The target is a DUF3331 domain-containing protein from the bacterial family Burkholderiaceae, and the sequence used here may be just one domain of it. Its site is a patch of strands and loops, rich in arginine, that also presents a phenylalanine and a glutamine.

Target sequence: MKASKSLPALDPADVHVEILEQSDTLLVVRWVEPGRCHYGEQRWRRRFAQRTGTCALSRQVIHRGDEVFRPAERPAPANAGAMISAAEVLGLSSGK

Starting minibinder, 77 residues long: QSNGYIEVIVNGERYRFLVPKEVNDGDPISKEEAIDILEDLYDNVDEKRIEEAKKKVKKLPSVSIKYLKEILKELLQ

The predicted pose of the binder on its target:
């Protein structure tokens, strides 16, 4: 681990995720992780993924360089490490 | 109005960061956007180094894309 305060890896199977609003650059997400954290209207912003991970919504693999949404809250929320694939939410690369 | 990105290459690895519009090295970037980009690196770089970089950015009268790229390169080495 490069940082001693990094958040633990999320298990997507234990998280209830709902997209309340979406646009090209912003999601408003409801995030319920029983026993850990609950965010009723969390803002997520569009980014490039800086590491490999798993989409919290679809469970598809995310590769470094993929477009994603990430929580954009300060201070860092418990789910700061979570990512949602932008292509899967917005339909940008739907198998063309 | 289309999004752009900035790119740095460190040790053969390409890192890209989304920005609201196409930019050149001499263009300014807002401190808020620069801070957001630095915070993308918490997964890659020790938190204390990120916080130090954020302090440098906050003290400047303005931030150029060129300067931000130099900070990013230093952090990713």
């Amino acid at each position: 681990m490069k940082a001693s305060k990094s958040l633990p890896a999320l298990d997507p199977a234990d998280v209830h995720v709902e997209i309340l609003e979406q646009s090209d650059t912003l999601l408003v997400v409801r995030w319920v992780e029983p026993g850990r954290c609950h965010y009723g209207e969390q803002r997520w912003r569009r980014r490039f993924a800086q590491r490999t991970g798993t989409c919290a919504l679809s469970r598809q693999v995310i590769h470094r360089g993929d477009e994603v949404f990430r929580p954009a809250e300060r201070p860092a929320p418990a789910n700061a490490g979570a990512m949602i694939s932008a292509a899967e939410v917005l339909g940008l690369s739907s198998g063309k | 109005q289309s999004n752009g990105y900035i790119e740095v290459i460190v040790n053969g690895e390409r890192y890209r960061f989304l920005v609201p519009k196409e930019v050149n090295d001499g263009d300014p970037i807002s401190k808020e956007e620069a801070i957001d980009i630095l915070e993308d690196l918490y997964d890659n770089v020790d938190e204390k180094r990120i916080e130090e970089a954020k302090k440098k950015v906050k003290k400047l009268p303005s931030v150029s894309i060129k300067y931000l790229k130099e900070i990013l390169k230093e952090l990713l080495q």

The binder meets this site mainly through its second strand, its first helix and the loop after that helix. Every complex described here is a computed model, and every outcome is a prediction drawn from such models rather than a measurement. Each trial makes one or more swaps in the baseline, meaning the best design so far.

Q: What does R16H do in the binder's second strand?

A: It comes out about level with the baseline in the prediction and is not kept. Like arginine, histidine rests against target Phe48 and makes a backbone hydrogen bond to target Gln50. Neither contact appears to need arginine's charge.

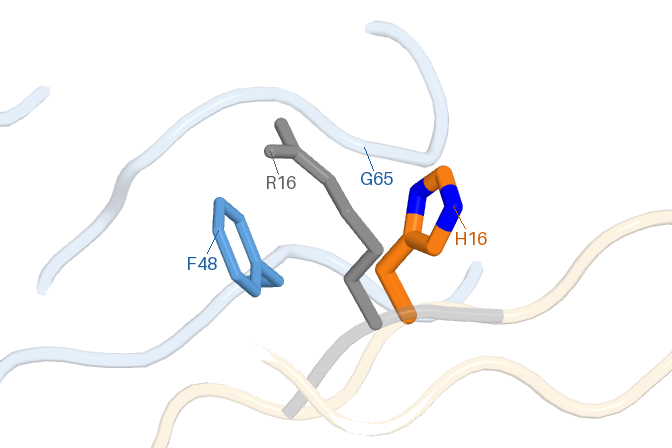
R16H beside target Phe48 and Gly65, with the old side chain in gray, the new one in orange and target residues in blue. Here and below, any dashes link polar atoms that lie close in one sampled model; the text follows the consensus of the predictions, so the two can differ.

Q: How does N44E fare in the loop after the first helix?

A: It underperforms in silico. Binder Asn44 hydrogen-bonds to the backbone of target Gln50, whereas glutamate lies against target Gln50 and Arg51 and forms a salt bridge with the latter. Binder Asp43 also loses its packing against that arginine, so the new charge pair may not repay what it displaces.

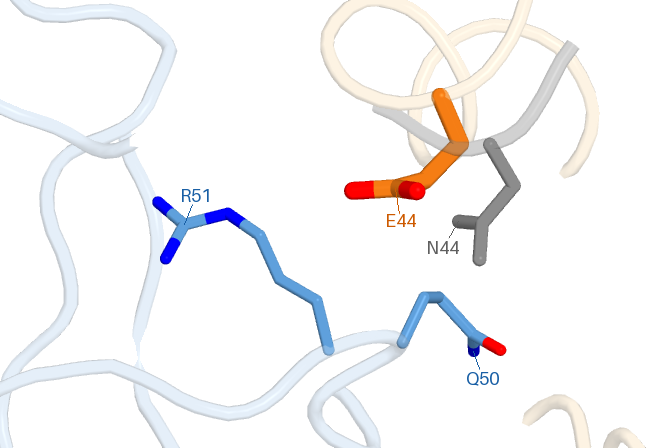
N44E with target Gln50 and Arg51.

Q: What about D36L in the first helix, together with N44Q?

A: The pair comes out behind in the prediction. Leucine touches target Arg45 and makes a backbone hydrogen bond to target Arg47, but cannot replace binder Asp36's salt bridges to target Arg47 and Arg74. Binder Glu39 also loses its salt bridge to target Arg74, and binder Gln44 only grazes target Gln50. Any of these losses could be responsible.

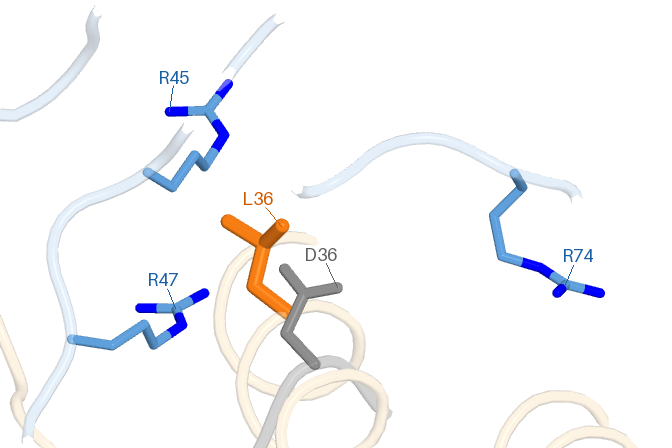
D36L among target Arg45, Arg47 and Arg74.

Q: What happens when Y15D, R16I, E39Y and D40Q change the strand and helix at once?

A: The design is far less likely to bind, by the model. It has no reliable placement, so its new contacts cannot be read. Removing binder Glu39's salt bridge to target Arg74 may contribute, but no single swap can take the blame.

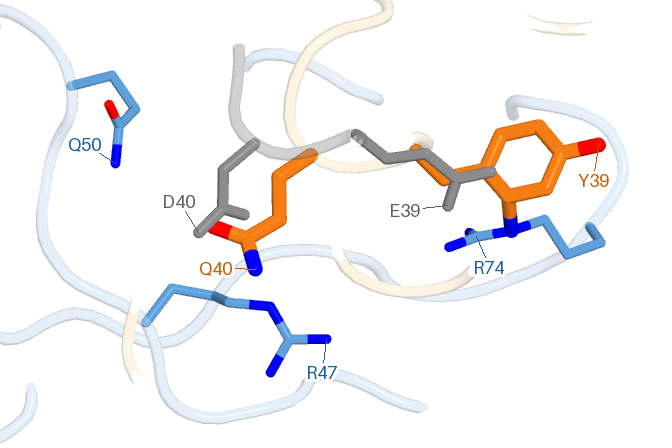
D40Q and E39Y with target Arg47, Gln50 and Arg74.

Q: How does F17M in the second strand compare?

A: It underperforms the baseline in silico. Both side chains sit against target Gln50, so the contacts do not explain the drop. A rigid ring may simply fill this space better than a flexible chain.

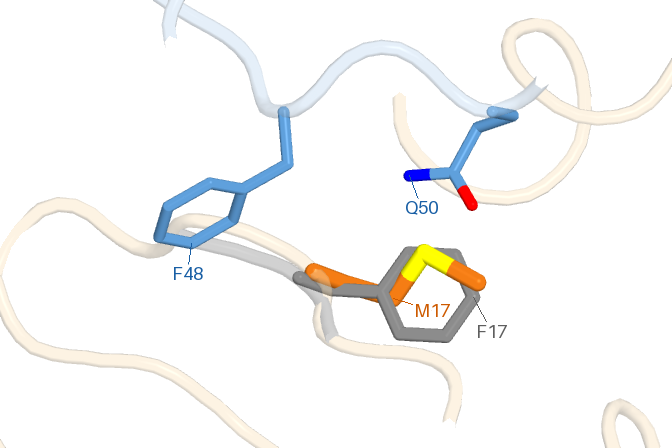
F17M near target Phe48 and Gln50.

Q: What comes of combining Y15F, F17Y, N44T and D46E?

A: The combination falls behind in the prediction. Binder Phe15 leans on target Arg64 and binder Tyr17 adds a hydrogen bond to target Gln50, but binder Thr44 loses the bond to that glutamine's backbone. Binder position 46 has no lasting target contact either way. New contacts do not guarantee a net gain.

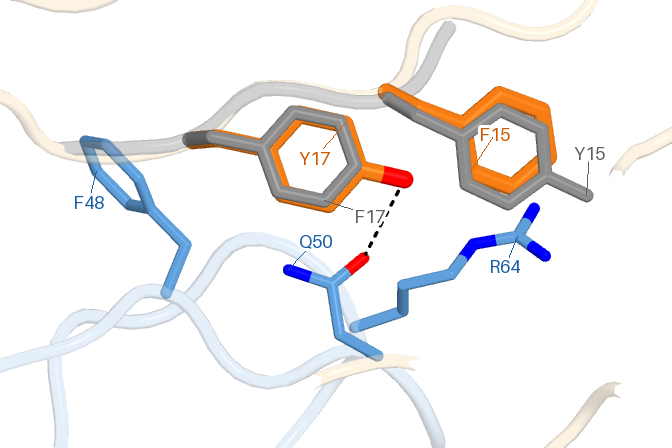
F17Y and Y15F with target Phe48, Gln50 and Arg64.

Q: What happens with R14Q in the second strand?

A: It performs about the same in silico, and the baseline stays. Binder position 14 hydrogen-bonds to target Arg64 through the backbone, which glutamine supplies just as arginine does.

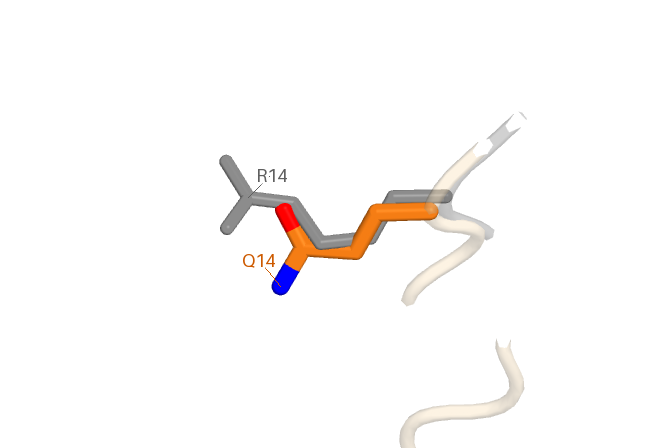
R14Q, with no target residue near enough to draw.

Q: What is the effect of F17N?

A: The binder becomes less likely to bind, by the model. The small, polar asparagine only brushes target Phe48 and Gln50, where phenylalanine rests against the glutamine. Taken with the methionine result, this suggests that both bulk and shape matter here.

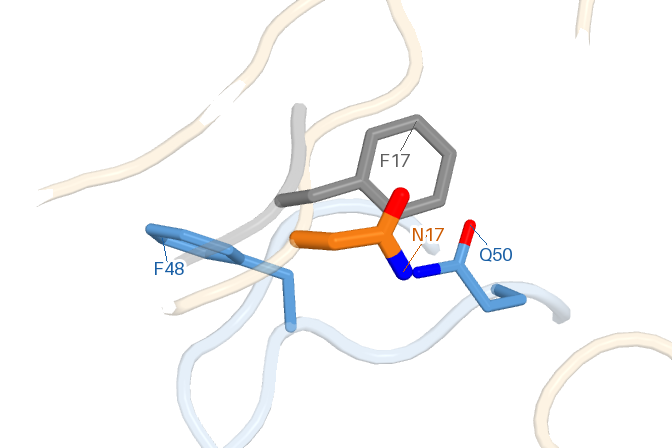
F17N beside target Phe48 and Gln50.

Q: How do R16M, F17T, D36N and D40S fare together?

A: They come out far behind in the prediction, with no trustworthy arrangement of the complex. The binder gives up its Phe17 ring and two acids facing target Arg47. Both are plausible costs, though this trial cannot separate them.

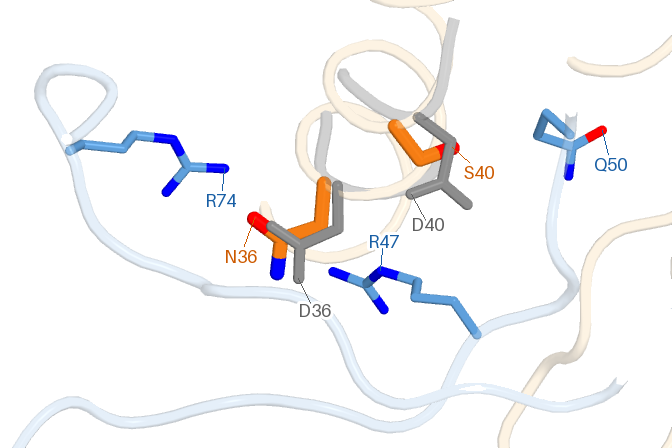
D36N and D40S, overlaid on the earlier design's pose, with target Arg47, Gln50 and Arg74.

Q: What does L18M do in the second strand?

A: It outperforms in silico and becomes the baseline. Leucine touches target Arg46 and Phe48, while methionine also reaches target Arg47 and Glu67. Its longer, unbranched chain probably fits better along the hydrocarbon portions of these residues. Elsewhere, binder Tyr15 settles against target Arg64, and binder Asp40 loses its packing against target Arg47.

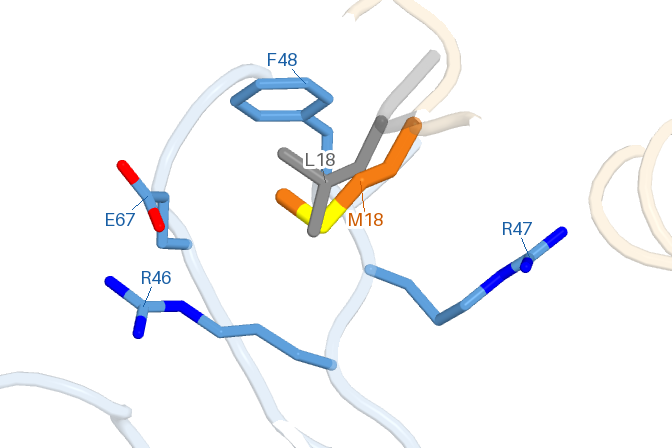
L18M with target Arg46, Arg47, Phe48 and Glu67.

Q: With that methionine in place, what do Y15R and D40Q do?

A: They come out ahead in the prediction, and both are carried forward. Binder Arg15 hydrogen-bonds to the side chain and backbone of target Gln50, despite lying against the like-charged target Arg64. Binder Gln40 rests on target Arg47 in place of a salt bridge.

Meanwhile, binder Arg14 loses its backbone bond to target Arg64, and binder Asp36 loses salt bridges to target Arg45 and Arg74. The new hydrogen bonds may outweigh these losses, but neither swap is tested alone.

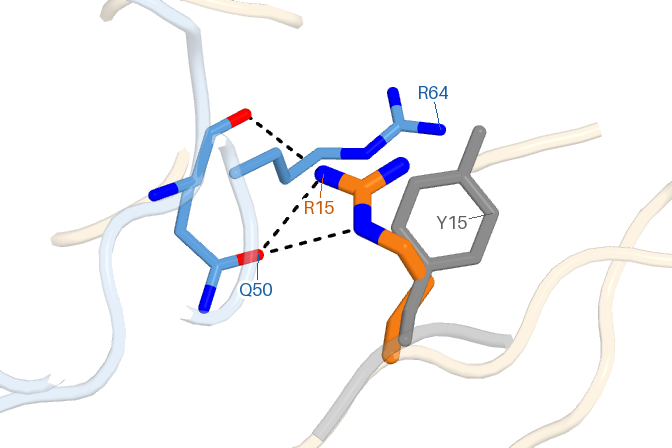
Y15R with target Gln50 and Arg64.

Q: How does this baseline respond to N44Y in the loop?

A: It becomes less likely to bind, by the model. Tyrosine gives up asparagine's bond to the backbone of target Gln50 and only skims target Gln50, Arg51 and Arg64. Binder Gln40 gains a backbone hydrogen bond to target Arg70, but binder Tyr5 comes away from target Phe48.

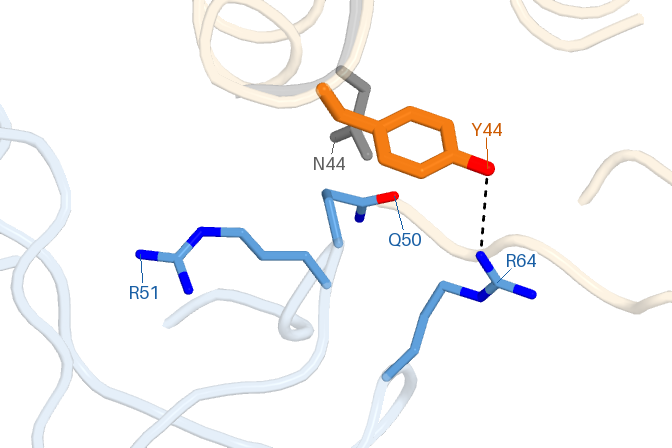
N44Y near target Gln50, Arg51 and Arg64.

Q: What about I37V in the first helix?

A: It underperforms in silico. Neither residue is in sustained contact with the target, so the interface offers no explanation. Trimming a carbon might alter the binder's internal packing.

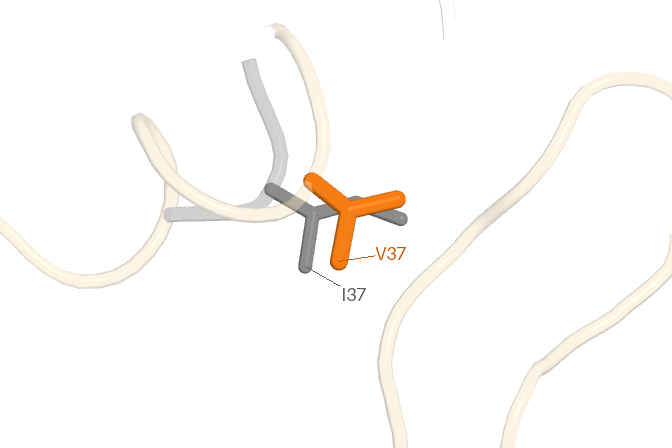
I37V, with no target residue close enough to show.

Q: What happens when Q1N, at the binder's N-terminus, accompanies N44Y?

A: The pair trails the baseline in the prediction. Binder position 1 has no persistent partner on the target, and binder Tyr44 makes only glancing contact with target Gln50 and Arg64. Binder Asp43 also stops nestling against target Arg51.

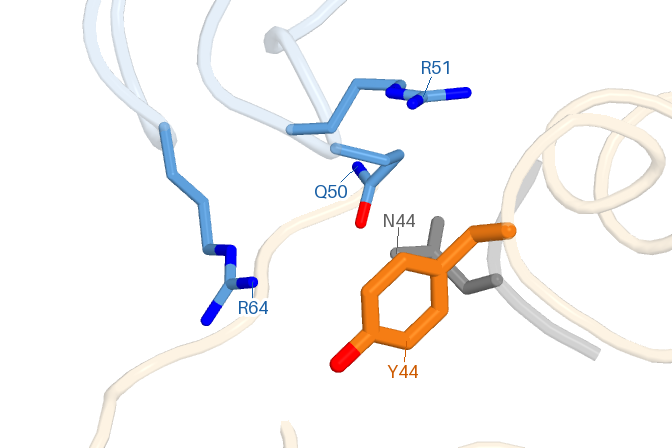
N44Y alongside target Gln50, Arg51 and Arg64.

Q: And E33Q in the first helix, paired with N44Y?

A: This design is also less likely to bind, by the model. Binder position 33 has no lasting contact with the target, and binder Tyr44 hardly reaches target Gln50. Binder Gln40 gains the backbone bond to target Arg70, while binder Tyr5 and Asp43 lose their packing against target Phe48 and Arg51, respectively.

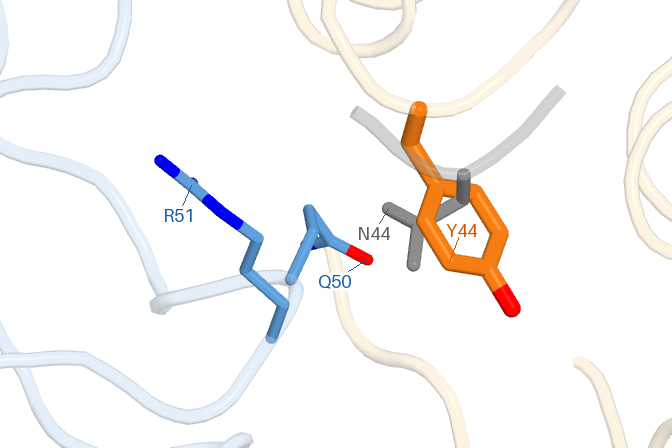
N44Y with target Gln50 and Arg51.

Q: How do R15Y, M18F, P20A and Q40D compare with the baseline?

A: They underperform in silico. Binder Phe18 touches the same target residues as methionine, and binder loop position 20 stays out of steady contact. Binder Tyr15 loses arginine's hydrogen bonds to target Gln50, although binder Asp40 now bonds to that glutamine instead of resting on target Arg47. Reversing the earlier pair of swaps may account for the drop.

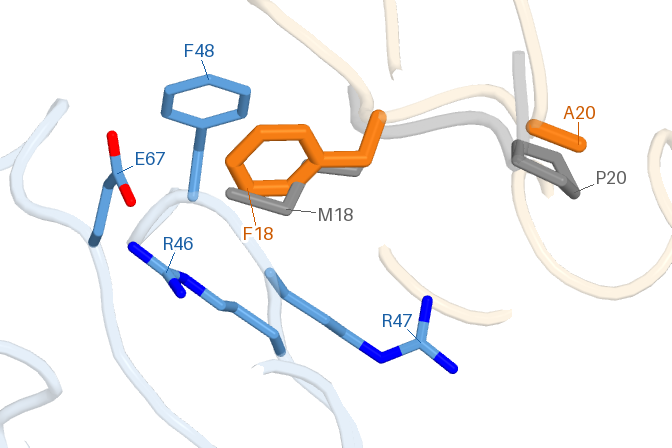
M18F and P20A with target Arg46, Arg47, Phe48 and Glu67.

Q: What results from R15Y with M18Y?

A: The design comes out behind in the prediction. Binder Tyr18 covers target Arg46, Arg47 and Phe48 and hydrogen-bonds to target Arg46 and Glu67, while binder Glu13 and Arg14 gain contacts with target Arg64. Binder Tyr15 touches that arginine too, but again lacks the bonds to target Gln50. That shared loss hints at the value of binder Arg15, though a ring at position 18 could also be a cost.

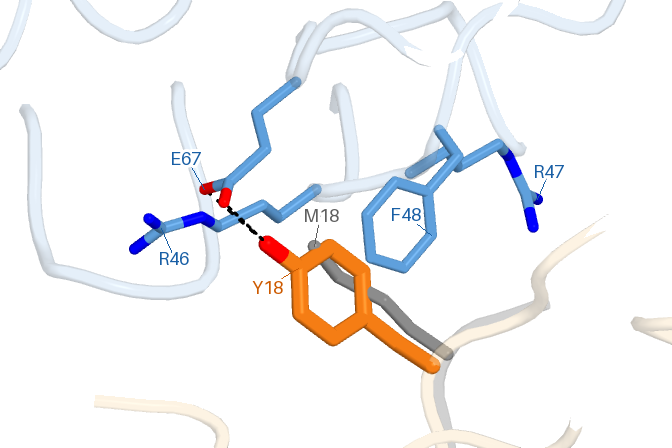
M18Y among target Arg46, Arg47, Phe48 and Glu67.

Q: How does Y5L in the first strand fare alongside R15K, Q40M and D43L?

A: The set underperforms by a wide margin in silico, and the baseline stays. The binder cannot be placed on the target with any certainty, so only the old contacts offer clues. In the baseline, binder Tyr5 rests on target Phe48, binder Arg15 hydrogen-bonds to target Gln50, and binder Gln40 lies against target Arg47. Binder Asp43, in the loop, forms salt bridges with target Arg51 and Arg70 that an uncharged leucine cannot make. That is a plausible cost, but any of the four swaps could contribute.

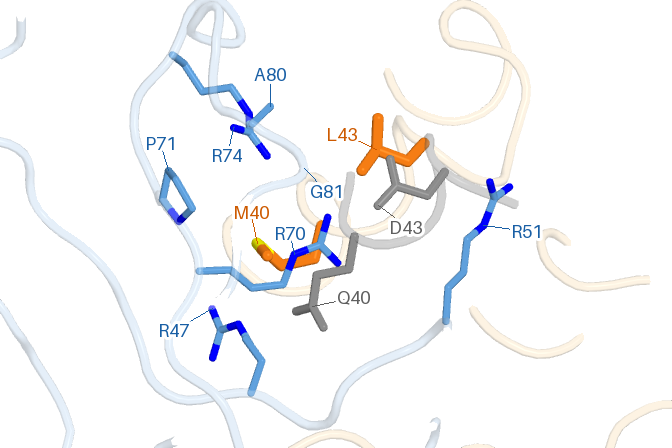
D43L and Q40M with nearby target residues, including Arg47, Arg51, Arg70 and Arg74.

Q: What do Q1N, E33Q, I37V and N44Y do together?

A: They make the design more likely to bind, by the model, and all four are kept. Binder Tyr44 now lies against target Gln50 and Arg51, while the other three positions still make no lasting target contact. Binder Gln40 and Tyr42 gain backbone hydrogen bonds to target Arg70, and Tyr42 also meets target Ala76. In exchange, binder Met18 leaves target Glu67, and binder Asp43 loses its packing against target Arg51 and its salt bridge to target Arg70.

Each of these swaps appears in an earlier losing trial, so their effects seem to depend on one another. Perhaps the changes outside the interface shift the helix and loop enough to seat the tyrosine.

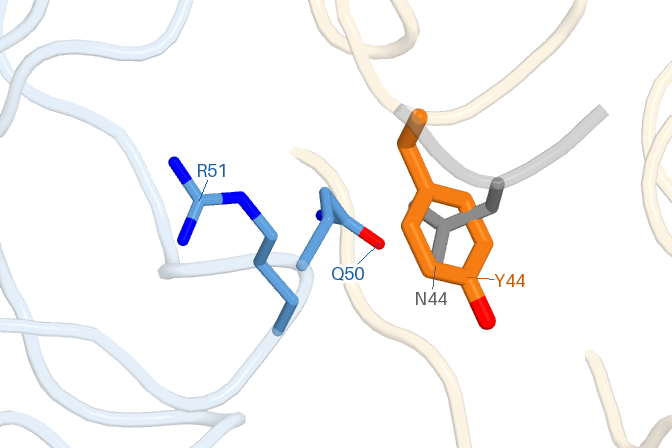
N44Y next to target Gln50 and Arg51.

This last design is the best overall and comes out far ahead of the start in the prediction, with a confidently modelled interface. It carries Q1N, Y15R, L18M, E33Q, I37V, D40Q and N44Y.

Final sequence: NSNGYIEVIVNGERRRFMVPKEVNDGDPISKEQAIDVLEQLYDYVDEKRIEEAKKKVKKLPSVSIKYLKEILKELLQ

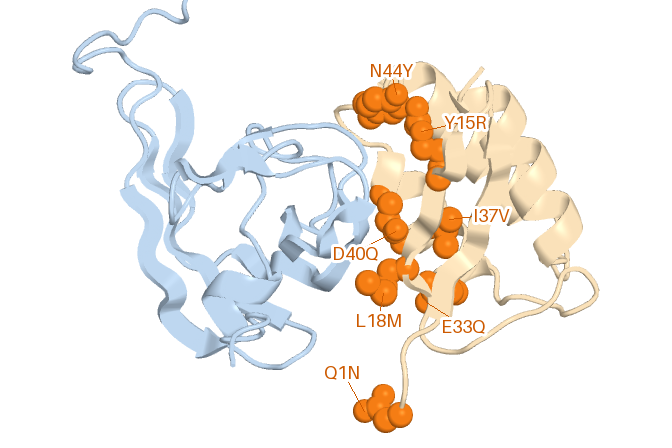
The whole final complex, with the target in pale blue, the binder in pale orange and side chains that differ from the start as orange spheres.

For this target, the predictions favor a binder whose strands cover target Phe48 and Gln50. Binder Tyr5, Arg16 and Met18 gather around the phenylalanine, and flexible methionine at position 18 is the one gain traced to a single swap. Binder position 17 does better with phenylalanine than with methionine or asparagine. Binder Arg15 is favored in company with Gln40, although its hydrogen bonds to target Gln50 are not evident in the final model. Binder positions 14 and 16, where the hydrogen bonding seen is through the backbone, tolerate glutamine and histidine, respectively.

Around that patch, the predictions favor acids facing the target's arginines: binder Glu13 with target Arg64, binder Glu32 and Glu39 with target Arg74, binder Asp36 with target Arg47, and binder Asp43 with target Arg51. The backbone at binder positions 40 and 42 holds target Arg70. Binder position 44 prefers asparagine, with tyrosine coming out ahead only alongside Q1N, E33Q and I37V.

The main thing to avoid is removing one or more interface acids while also changing the strand contacts, the pattern shared by all the largest predicted losses. Nor should an added salt bridge or hydrogen bond be counted as progress without checking what it displaces.